The target was the hydrogenase maturation factor HypA from Desulfomonile tiedjei.

Target sequence: MHEMAIVQSIMEILEQQATLHNAKKIVRVSLEFGALTGVMPASIEFGFEVLSKGGIAEGAALDIHIIPIKLYCFDCKKEVTLEDYQPMCPVCSSTSVHIIQGRDEMRIASLEIEDGSS

Starting nanobody binder, numbered sequentially along the chain: EVQLLESGGGLVQPGGSLRLSCAASGRFSFLIGMAWFRQAPGKERELVSEIIGRGGIEYADSVKGRFTISRDNSKNTLYLQMNSLKPEDTAVYYCNAKAWEGFRLKSYWGQGTLVTVSS

The two are predicted to dock like this:
Amino acid sequence: MHEMAIVQSIMEILEQQATLHNAKKIVRVSLEFGALTGVMPASIEFGFEVLSKGGIAEGAALDIHIIPIKLYCFDCKKEVTLEDYQPMCPVCSSTSVHIIQGRDEMRIASLEIEDGSS
Amino acid sequence: EVQLLESGGGLVQPGGSLRLSCAASGRFSFLIGMAWFRQAPGKERELVSEIIGRGGIEYADSVKGRFTISRDNSKNTLYLQMNSLKPEDTAVYYCNAKAWEGFRLKSYWGQGTLVTVSS
């Protein structure tokens, strides 16, 4: 996983948002990553610190949430959260399951800006 | 919806060459990288090569010096030139792209193209 390239692209989106909203500064960025993406939060934090220097997000608080793996079991008819991925329901061992979250999410969940006009 | 379509796979003898192509059906909103993955029978899918960020290129150690990844200037087509092919290169090769759609970074996958290296 190339966390630095992901952070660099996030910085580009932040600059676009700052321009669109005439923001003085970005003060908080919240990110979400699915557990199965393998994203390392420490690597994202490091990249954000390095790439934000001198920019509108320098010094911003960075929140990272890892979205846990959830399966839906068609035999149990319920959601089950996993600590580690397995291709079967941990309750009944059914293989009639599918991942409902934690597979591939990568997103900017929210931004907090300091408005330049006020 | 942008779709990826691979082509160029086939049967080739050891030492031979193939060139894989991956065409995108449209434009990505904000493309950050494209890659080739492969999956041999009974094995996990593995990264072969990628172009990500501002043109950074990586290769798996097993293919360095033999494979060359490239991308069209229009950024709609990804290539993999595979030279000096070995039986262990036998796999289904998948094209992957990562692009932002709004605030979500999405992965796009092709259906794969089979490469068989056999005497």
């Amino acid at each position: 996983m190339h966390e630095m390239a992901i952070v660099q692209s996030i910085m580009e989106i932040l600059e676009q948002q700052a321009t669109l909203h005439n923001a003085k500064k970005i003060v908080r960025v919240s990110l979400e990553f699915g557990a199965l993406t393998g994203v390392m939060p420490a690597s994202i934090e490091f990249g954000f610190e390095v790439l934000s220097k001198g920019g509108i997000a320098e010094g911003a608080a960075l929140d990272i949430h890892i979205i846990p793996i959830k399966l839906y079991c068609f035999d149990c008819k319920k959601e089950v959260t996993l600590e580690d991925y397995q291709p079967m329901c941990p309750v009944c061992s059914s293989t009639s399951v599918h991942i409902i979250q934690g597979r591939d999410e990568m997103r900017i969940a929210s931004l907090e800006i300091e408005d330049g006009s006020s | 919806e942008v779709q990826l379509l691979e082509s160029g796979g086939g049967l080739v003898q050891p030492g031979g060459s193939l060139r894989l192509s991956c065409a995108a059906s449209g434009r990505f909103s904000f493309l950050i990288g494209m890659a080739w993955f492969r999956q041999a029978p009974g094995k996990e899918r593995e990264l072969v090569s990628e172009i990500i960020g501002r043109g950074g290129i990586e290769y798996a150690d097993s293919v360095k010096g033999r494979f060359t990844i490239s991308r069209d200037n229009s950024k709609n087509t990804l290539y993999l030139q595979m030279n000096s092919l070995k039986p262990e290169d036998t796999a289904v090769y998948y094209c992957n792209a990562k692009a932002w759609e709004g605030f979500r970074l999405k992965s796009y996958w092709g259906q794969g193209t089979l490469v068989t290296v056999s005497s």

All structures were computer models, and the effects on binding were predicted from them rather than measured.

## Mutant 1

The binder mutations F103L, R104S and L105I left predicted affinity about where it started. In CDR3, L103 gave up contact with target I13 and I105 with target I6, but both kept their backbone hydrogen bonds to the target strand, at I108 and M106. S104 removed a positive charge from beside target R107, which may have offset the lost packing. The starting design remained the running best.

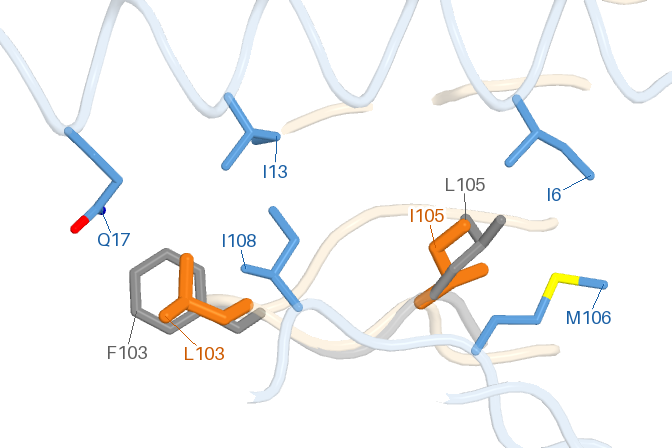
F103L and L105I, with old side chains in gray, new ones in orange, and target I6, I13, Q17, M106 and I108 in blue. Dashes in these pictures mark polar contacts in a single prediction; the text counts only contacts that most of the models share.

## Mutant 2

With G53N, F103V and L105F, the binder was predicted to bind far more weakly than the starting design. It could not be placed reliably, so its contacts were unknown. A short valine and a bulky phenylalanine may have fitted poorly where F103 and L105 had paired with the target strand, although the mutation near target A5, G53N, could also have contributed.

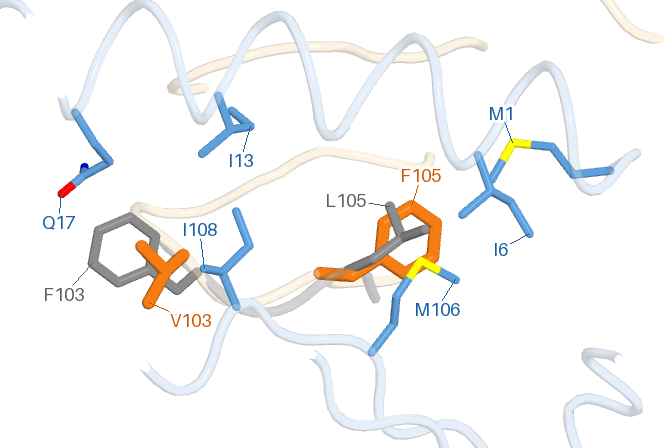
F103V and L105F, shown with target I6, I13, Q17, M106 and I108.

## Mutant 3

Together, I32F, F103L and R104E were expected to enhance affinity, and this mutant became the running best. Binder I32 had touched only S9 on the target helix, whereas the broader F32 also covered A5 and I6. E104 replaced a like-charge encounter with target R107 by a salt bridge. L103 again lost target I13 while holding Q17 and I108.

Elsewhere, binder S29 gained a backbone hydrogen bond to target Q16, and binder W100 reached target R107. Binder F30, E50 and I52 lost packing against target I13, H2 and A5, respectively. Wider helix coverage and complementary charge were both plausible sources of the gain.

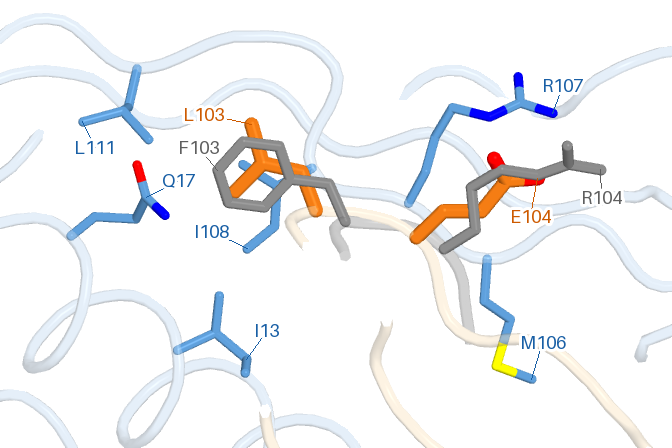
F103L and R104E, shown with target I13, Q17, R107 and I108.

## Mutant 4

The mutant carrying I52N, R54T and L103F was far inferior to the running best by the score. F103 regained target I13 and added L111, and T54 lay against target A5 and Q8. However, N52 only grazed target H2, where isoleucine had packed, and the binder's new links from S29 to target Q16 and from W100 to target R107 disappeared. The extra contacts evidently did not make up for the other changes.

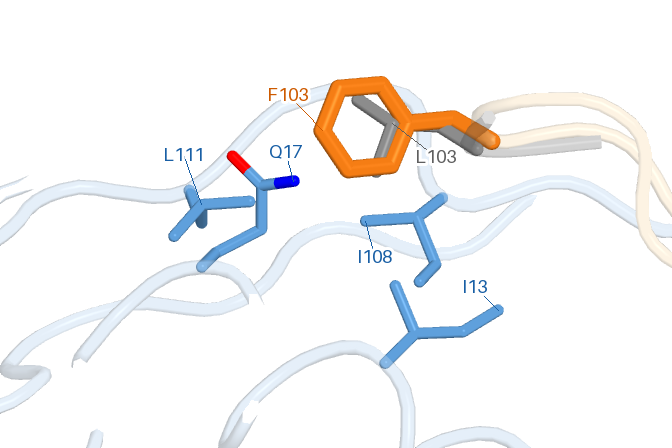
L103F, shown with target I13, Q17, I108 and L111.

## Mutant 5

G102W and E104W were expected to reduce affinity greatly. W102 reached target L20, where glycine had only skimmed I13. W104 still lay against target R107 but, being neutral, could not keep the salt bridge. The binder also lost its S29 bond to target Q16 and its W100 contact with target R107, suggesting that the large rings disturbed the surrounding fit.

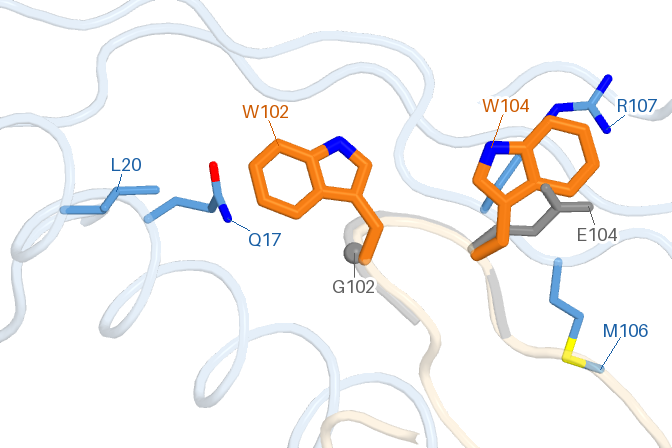
G102W and E104W, shown with target Q17, L20, M106 and R107.

## Mutant 6

A binder with E101Q, G102E and S107R was predicted to bind more tightly, and all three mutations were carried forward. Binder S107 had made no lasting contact, but the longer, positively charged arginine lay against target D104, formed a salt bridge with it and hydrogen-bonded to its backbone. Binder position 101 stayed off the target, and 102 still only brushed target I13. S107R was therefore the likeliest contributor, though it was not tested alone.

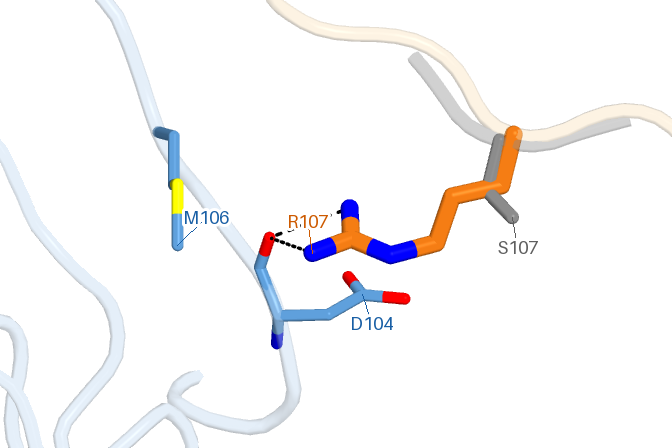
S107R, shown with target D104 and M106.

## Mutant 7

F30Y, R54E and E104R gave a mutant about level by the score, leaving the running best in place. Y30 met target S9 and E12 as phenylalanine had, E54 lost a faint contact with target Q8, and binder W100 gained target M106. R104 exchanged the salt bridge with target R107 for a like-charge approach. Either that bridge mattered only modestly, or the other changes masked its loss.

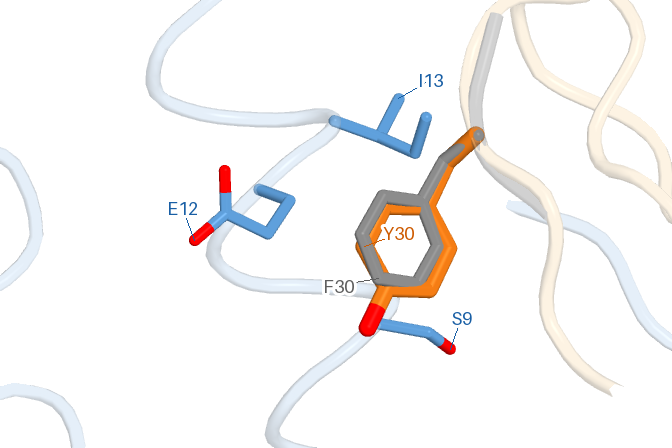
F30Y, shown with target S9, E12 and I13.

## Mutant 8

Combining I52R, L103I and R107Y produced a binder predicted to bind much more weakly. Y107 kept the packing and hydrogen bond at target D104 but lacked the charge for a salt bridge. R52 lost target H2. I103 kept the contacts of leucine, yet binder W100 lost target I108 while gaining M106. A new salt bridge between binder R54 and target E12 did not rescue the mutant.

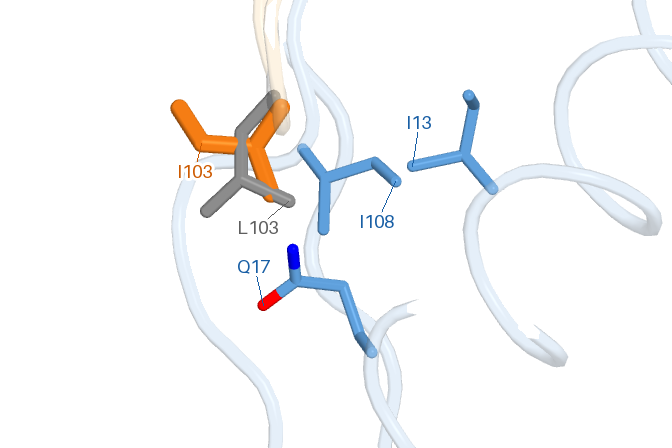
L103I, shown with target I13, Q17 and I108.

## Mutant 9

The set F32M, L103E and L105Y was far inferior by the score. Modelling gave no dependable arrangement of the complex, so any explanation was tentative. The mutations removed the aromatic ring from target A5, I6 and S9, put a charge where leucine had met the nonpolar target I108, and enlarged the residue beside target M106.

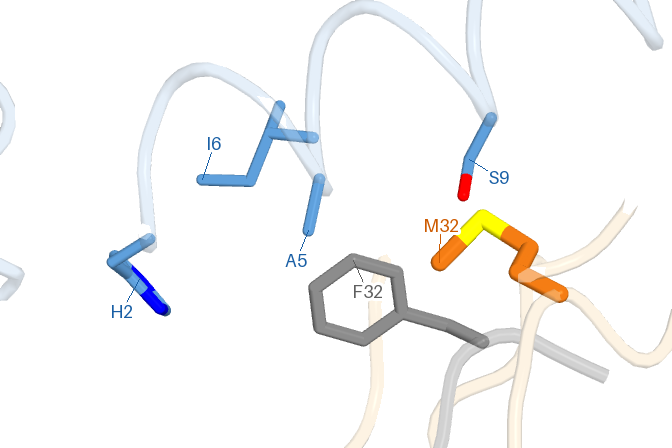
F32M, shown with target H2, A5, I6 and S9.

## Mutant 10

For F32Y, I52V and G53R, a large reduction in affinity was expected. Y32 kept target A5, I6 and S9, the shorter V52 lost target H2, and R53 gained a salt bridge with target E12. These contacts did not readily explain so large a drop. Burying a tyrosine hydroxyl or losing the backbone freedom of glycine could have carried a cost.

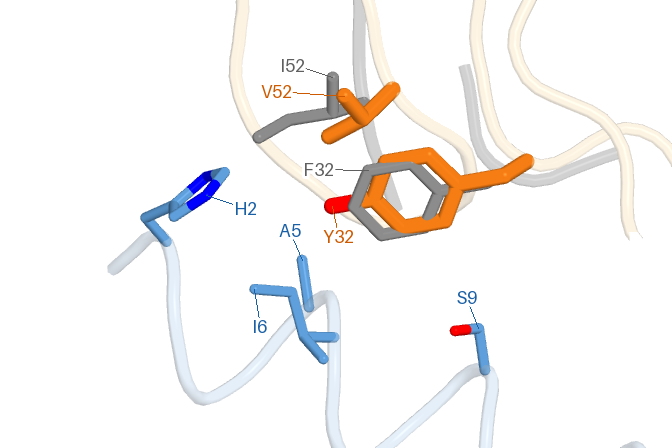
F32Y and I52V, shown with target H2, A5, I6 and S9.

## Mutant 11

The pair F30Y and G33S was superior by the score and gave the new running best. Y30 preserved the packing against target S9 and E12, and S33, like glycine, had no persistent target partner. Binder W100 gained target M106, as it had in mutants 7 and 8, so that contact alone did not explain the result. A subtle adjustment of CDR1 was possible, but neither mutation could be credited separately.

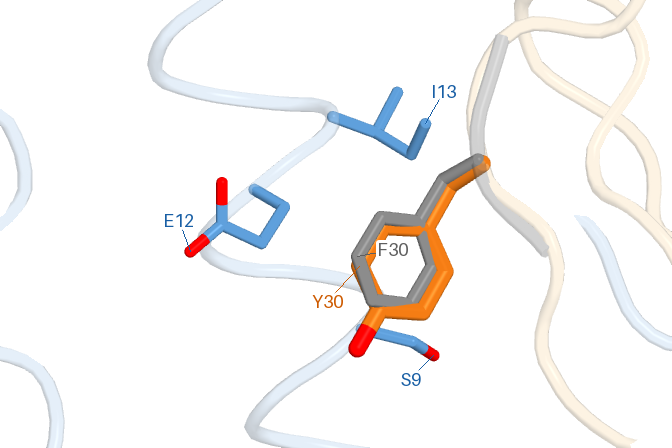
F30Y, shown with target S9, E12 and I13.

## Mutant 12

After Y30N and W100D, the binder was predicted to bind far more weakly, and its placement became uncertain. W100 had spanned the target helix (S9, I10, I13) and strand (M106, R107, I108) while hydrogen-bonding to S9. A small, charged aspartate was probably a poor substitute on this largely nonpolar surface, though the ring at binder position 30 was removed too.

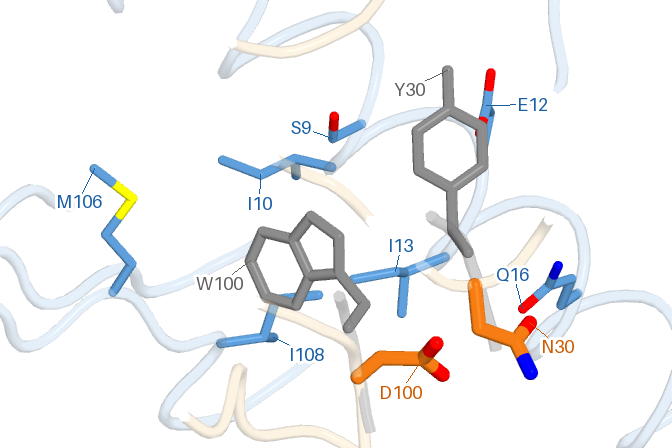
W100D and Y30N, shown with target S9, I10, E12, I13, M106 and I108.

## Mutant 13

Y30K, F32Y and R107G were expected to reduce affinity sharply. K30 traded aromatic packing against target S9 and E12 for a salt bridge with E12, and G107 gave up target D104 entirely. Y32 kept the contacts of phenylalanine, while binder W100 lost packing against target S9 and R107. As in mutants 8 and 10, a salt bridge to target E12 did not offset the accompanying changes.

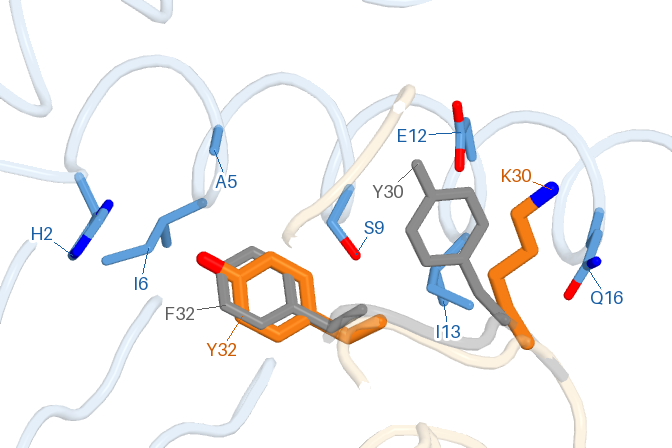
F32Y and Y30K, shown with target A5, I6, S9 and E12.

## Mutant 14

With L103W, E104W and L105V, the design was greatly inferior by the score. Its backbone bonds to the target strand survived, W103 added target L111, and binder F32 reached target M106. However, W104 lost the salt bridge with target R107, and the binder's own R107 lost its hydrogen bond to target D104. Added bulk seemed a poor exchange for these polar interactions.

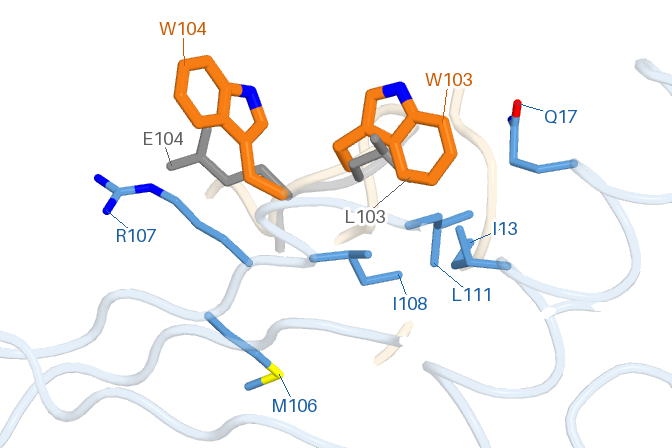
L103W and E104W, shown with target Q17, R107, I108 and L111.

## Mutant 15

The mutant bearing Y30D and L103I was predicted to bind much more weakly. D30 replaced a ring that had rested on target E12 with a negative charge, which probably repelled it. I103 retained the contacts of leucine, but binder W100 lost packing against target S9 and I108, and binder R107 lost its hydrogen bond to target D104. W100 had also lost I108 in mutant 8, hinting that a β-branched residue at binder position 103 unsettled the loop.

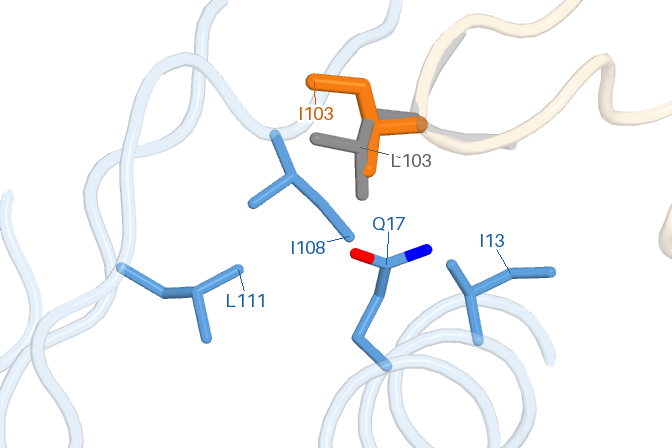
L103I, shown with target I13, Q17, I108 and L111.

## Mutant 16

W100M with L103I was expected to reduce affinity severely. No reliable model of the complex emerged. Methionine is hydrophobic but lacks the broad ring and hydrogen-bond donor of tryptophan, so nonpolar character alone may have been insufficient at binder position 100. The accompanying L103I left that inference open.

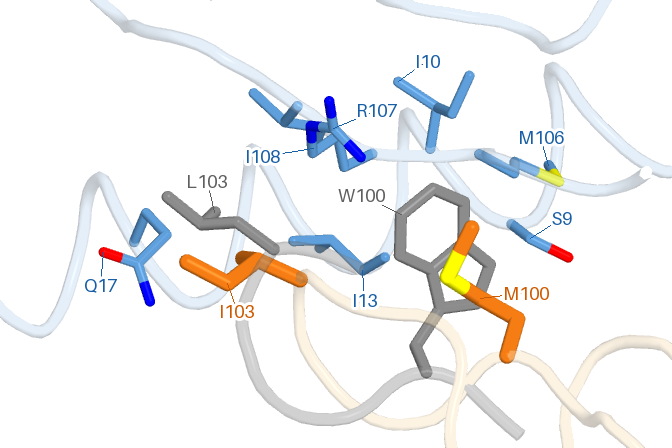
W100M and L103I, shown with target S9, I10, I13, Q17, M106 and I108.

## Mutant 17

S29I and W100Y made the design far inferior by the score, and the binder settled in a different orientation. Y100 touched target M106 and hydrogen-bonded to the backbone of target D104, abandoning the helix contacts of tryptophan. I29 lay against target A5 and I6 instead of bonding to Q16. With both residues replaced, the binder apparently could not hold its former position.

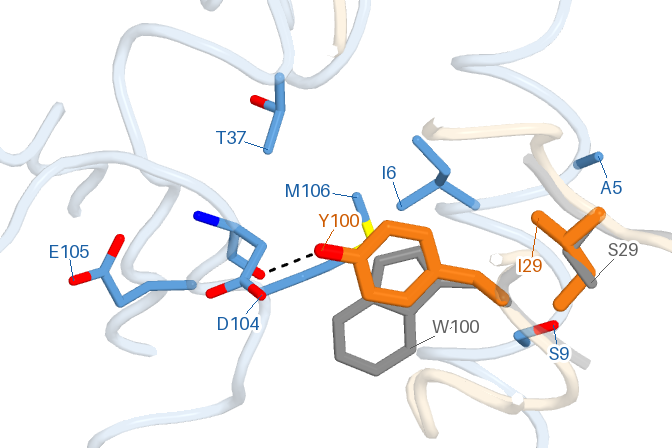
W100Y and S29I, with the old binder laid onto the new pose, shown with target A5, I6, S9, D104 and M106.

## Mutant 18

With S29T, R54K and Q101E, the binder was predicted to bind more weakly than the running best. T29 touched target I13 but lost the backbone hydrogen bond to Q16, and K54 lost the contact arginine had made with target Q8. Binder position 101 remained off the target, making the first two mutations the more evident candidates for the decline.

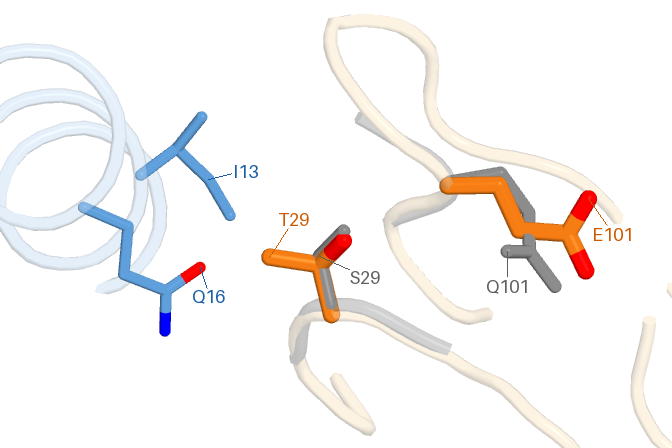
S29T and Q101E, shown with target I13 and Q16.

## The resulting design

Mutant 11 was the best design overall. It carried F30Y, I32F, G33S, E101Q, G102E, F103L, R104E and S107R, accumulated from mutants 3, 6 and 11. It was predicted to bind far more tightly than the starting design, and its interface was modelled with confidence.

Final sequence: EVQLLESGGGLVQPGGSLRLSCAASGRFSYLFSMAWFRQAPGKERELVSEIIGRGGIEYADSVKGRFTISRDNSKNTLYLQMNSLKPEDTAVYYCNAKAWQELELKRYWGQGTLVTVSS

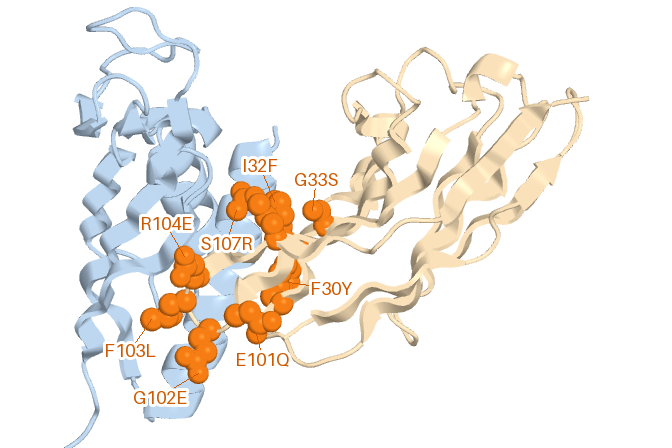
The whole final complex, with the target in pale blue, the binder in pale orange and the side chains that differ from the start as orange spheres.

## What the predictions favored

The predictions favored a binder that engaged the target helix and strand together. At its center was binder W100, which bridged their nonpolar side chains and hydrogen-bonded to target S9. Every mutant that replaced it, whether with aspartate, methionine or tyrosine, fared far worse. Binder positions 103 and 105 paired through their backbones with target I108 and M106, and leucine suited both.

Along the helix, the favored binder residues were phenylalanine at 32 over target A5, I6 and S9, tyrosine or phenylalanine at 30 against target S9 and E12, and serine at 29 beside target Q16. Along the strand and adjoining loop, the best design matched charges, with binder R107 facing target D104 and binder E104 facing target R107. The evidence for E104 was weaker, since one mutant reversed its charge without a net penalty.

The predictions argued against small or charged residues at binder position 30, tyrosine at 32, β-branched residues at 103, tryptophan at 104, aromatic residues at 105 and replacement of I52. Each was seen only alongside other mutations, so these were patterns rather than isolated effects. Extra packing at target L20 or L111, or a salt bridge to target E12, never compensated for disturbing the established contacts.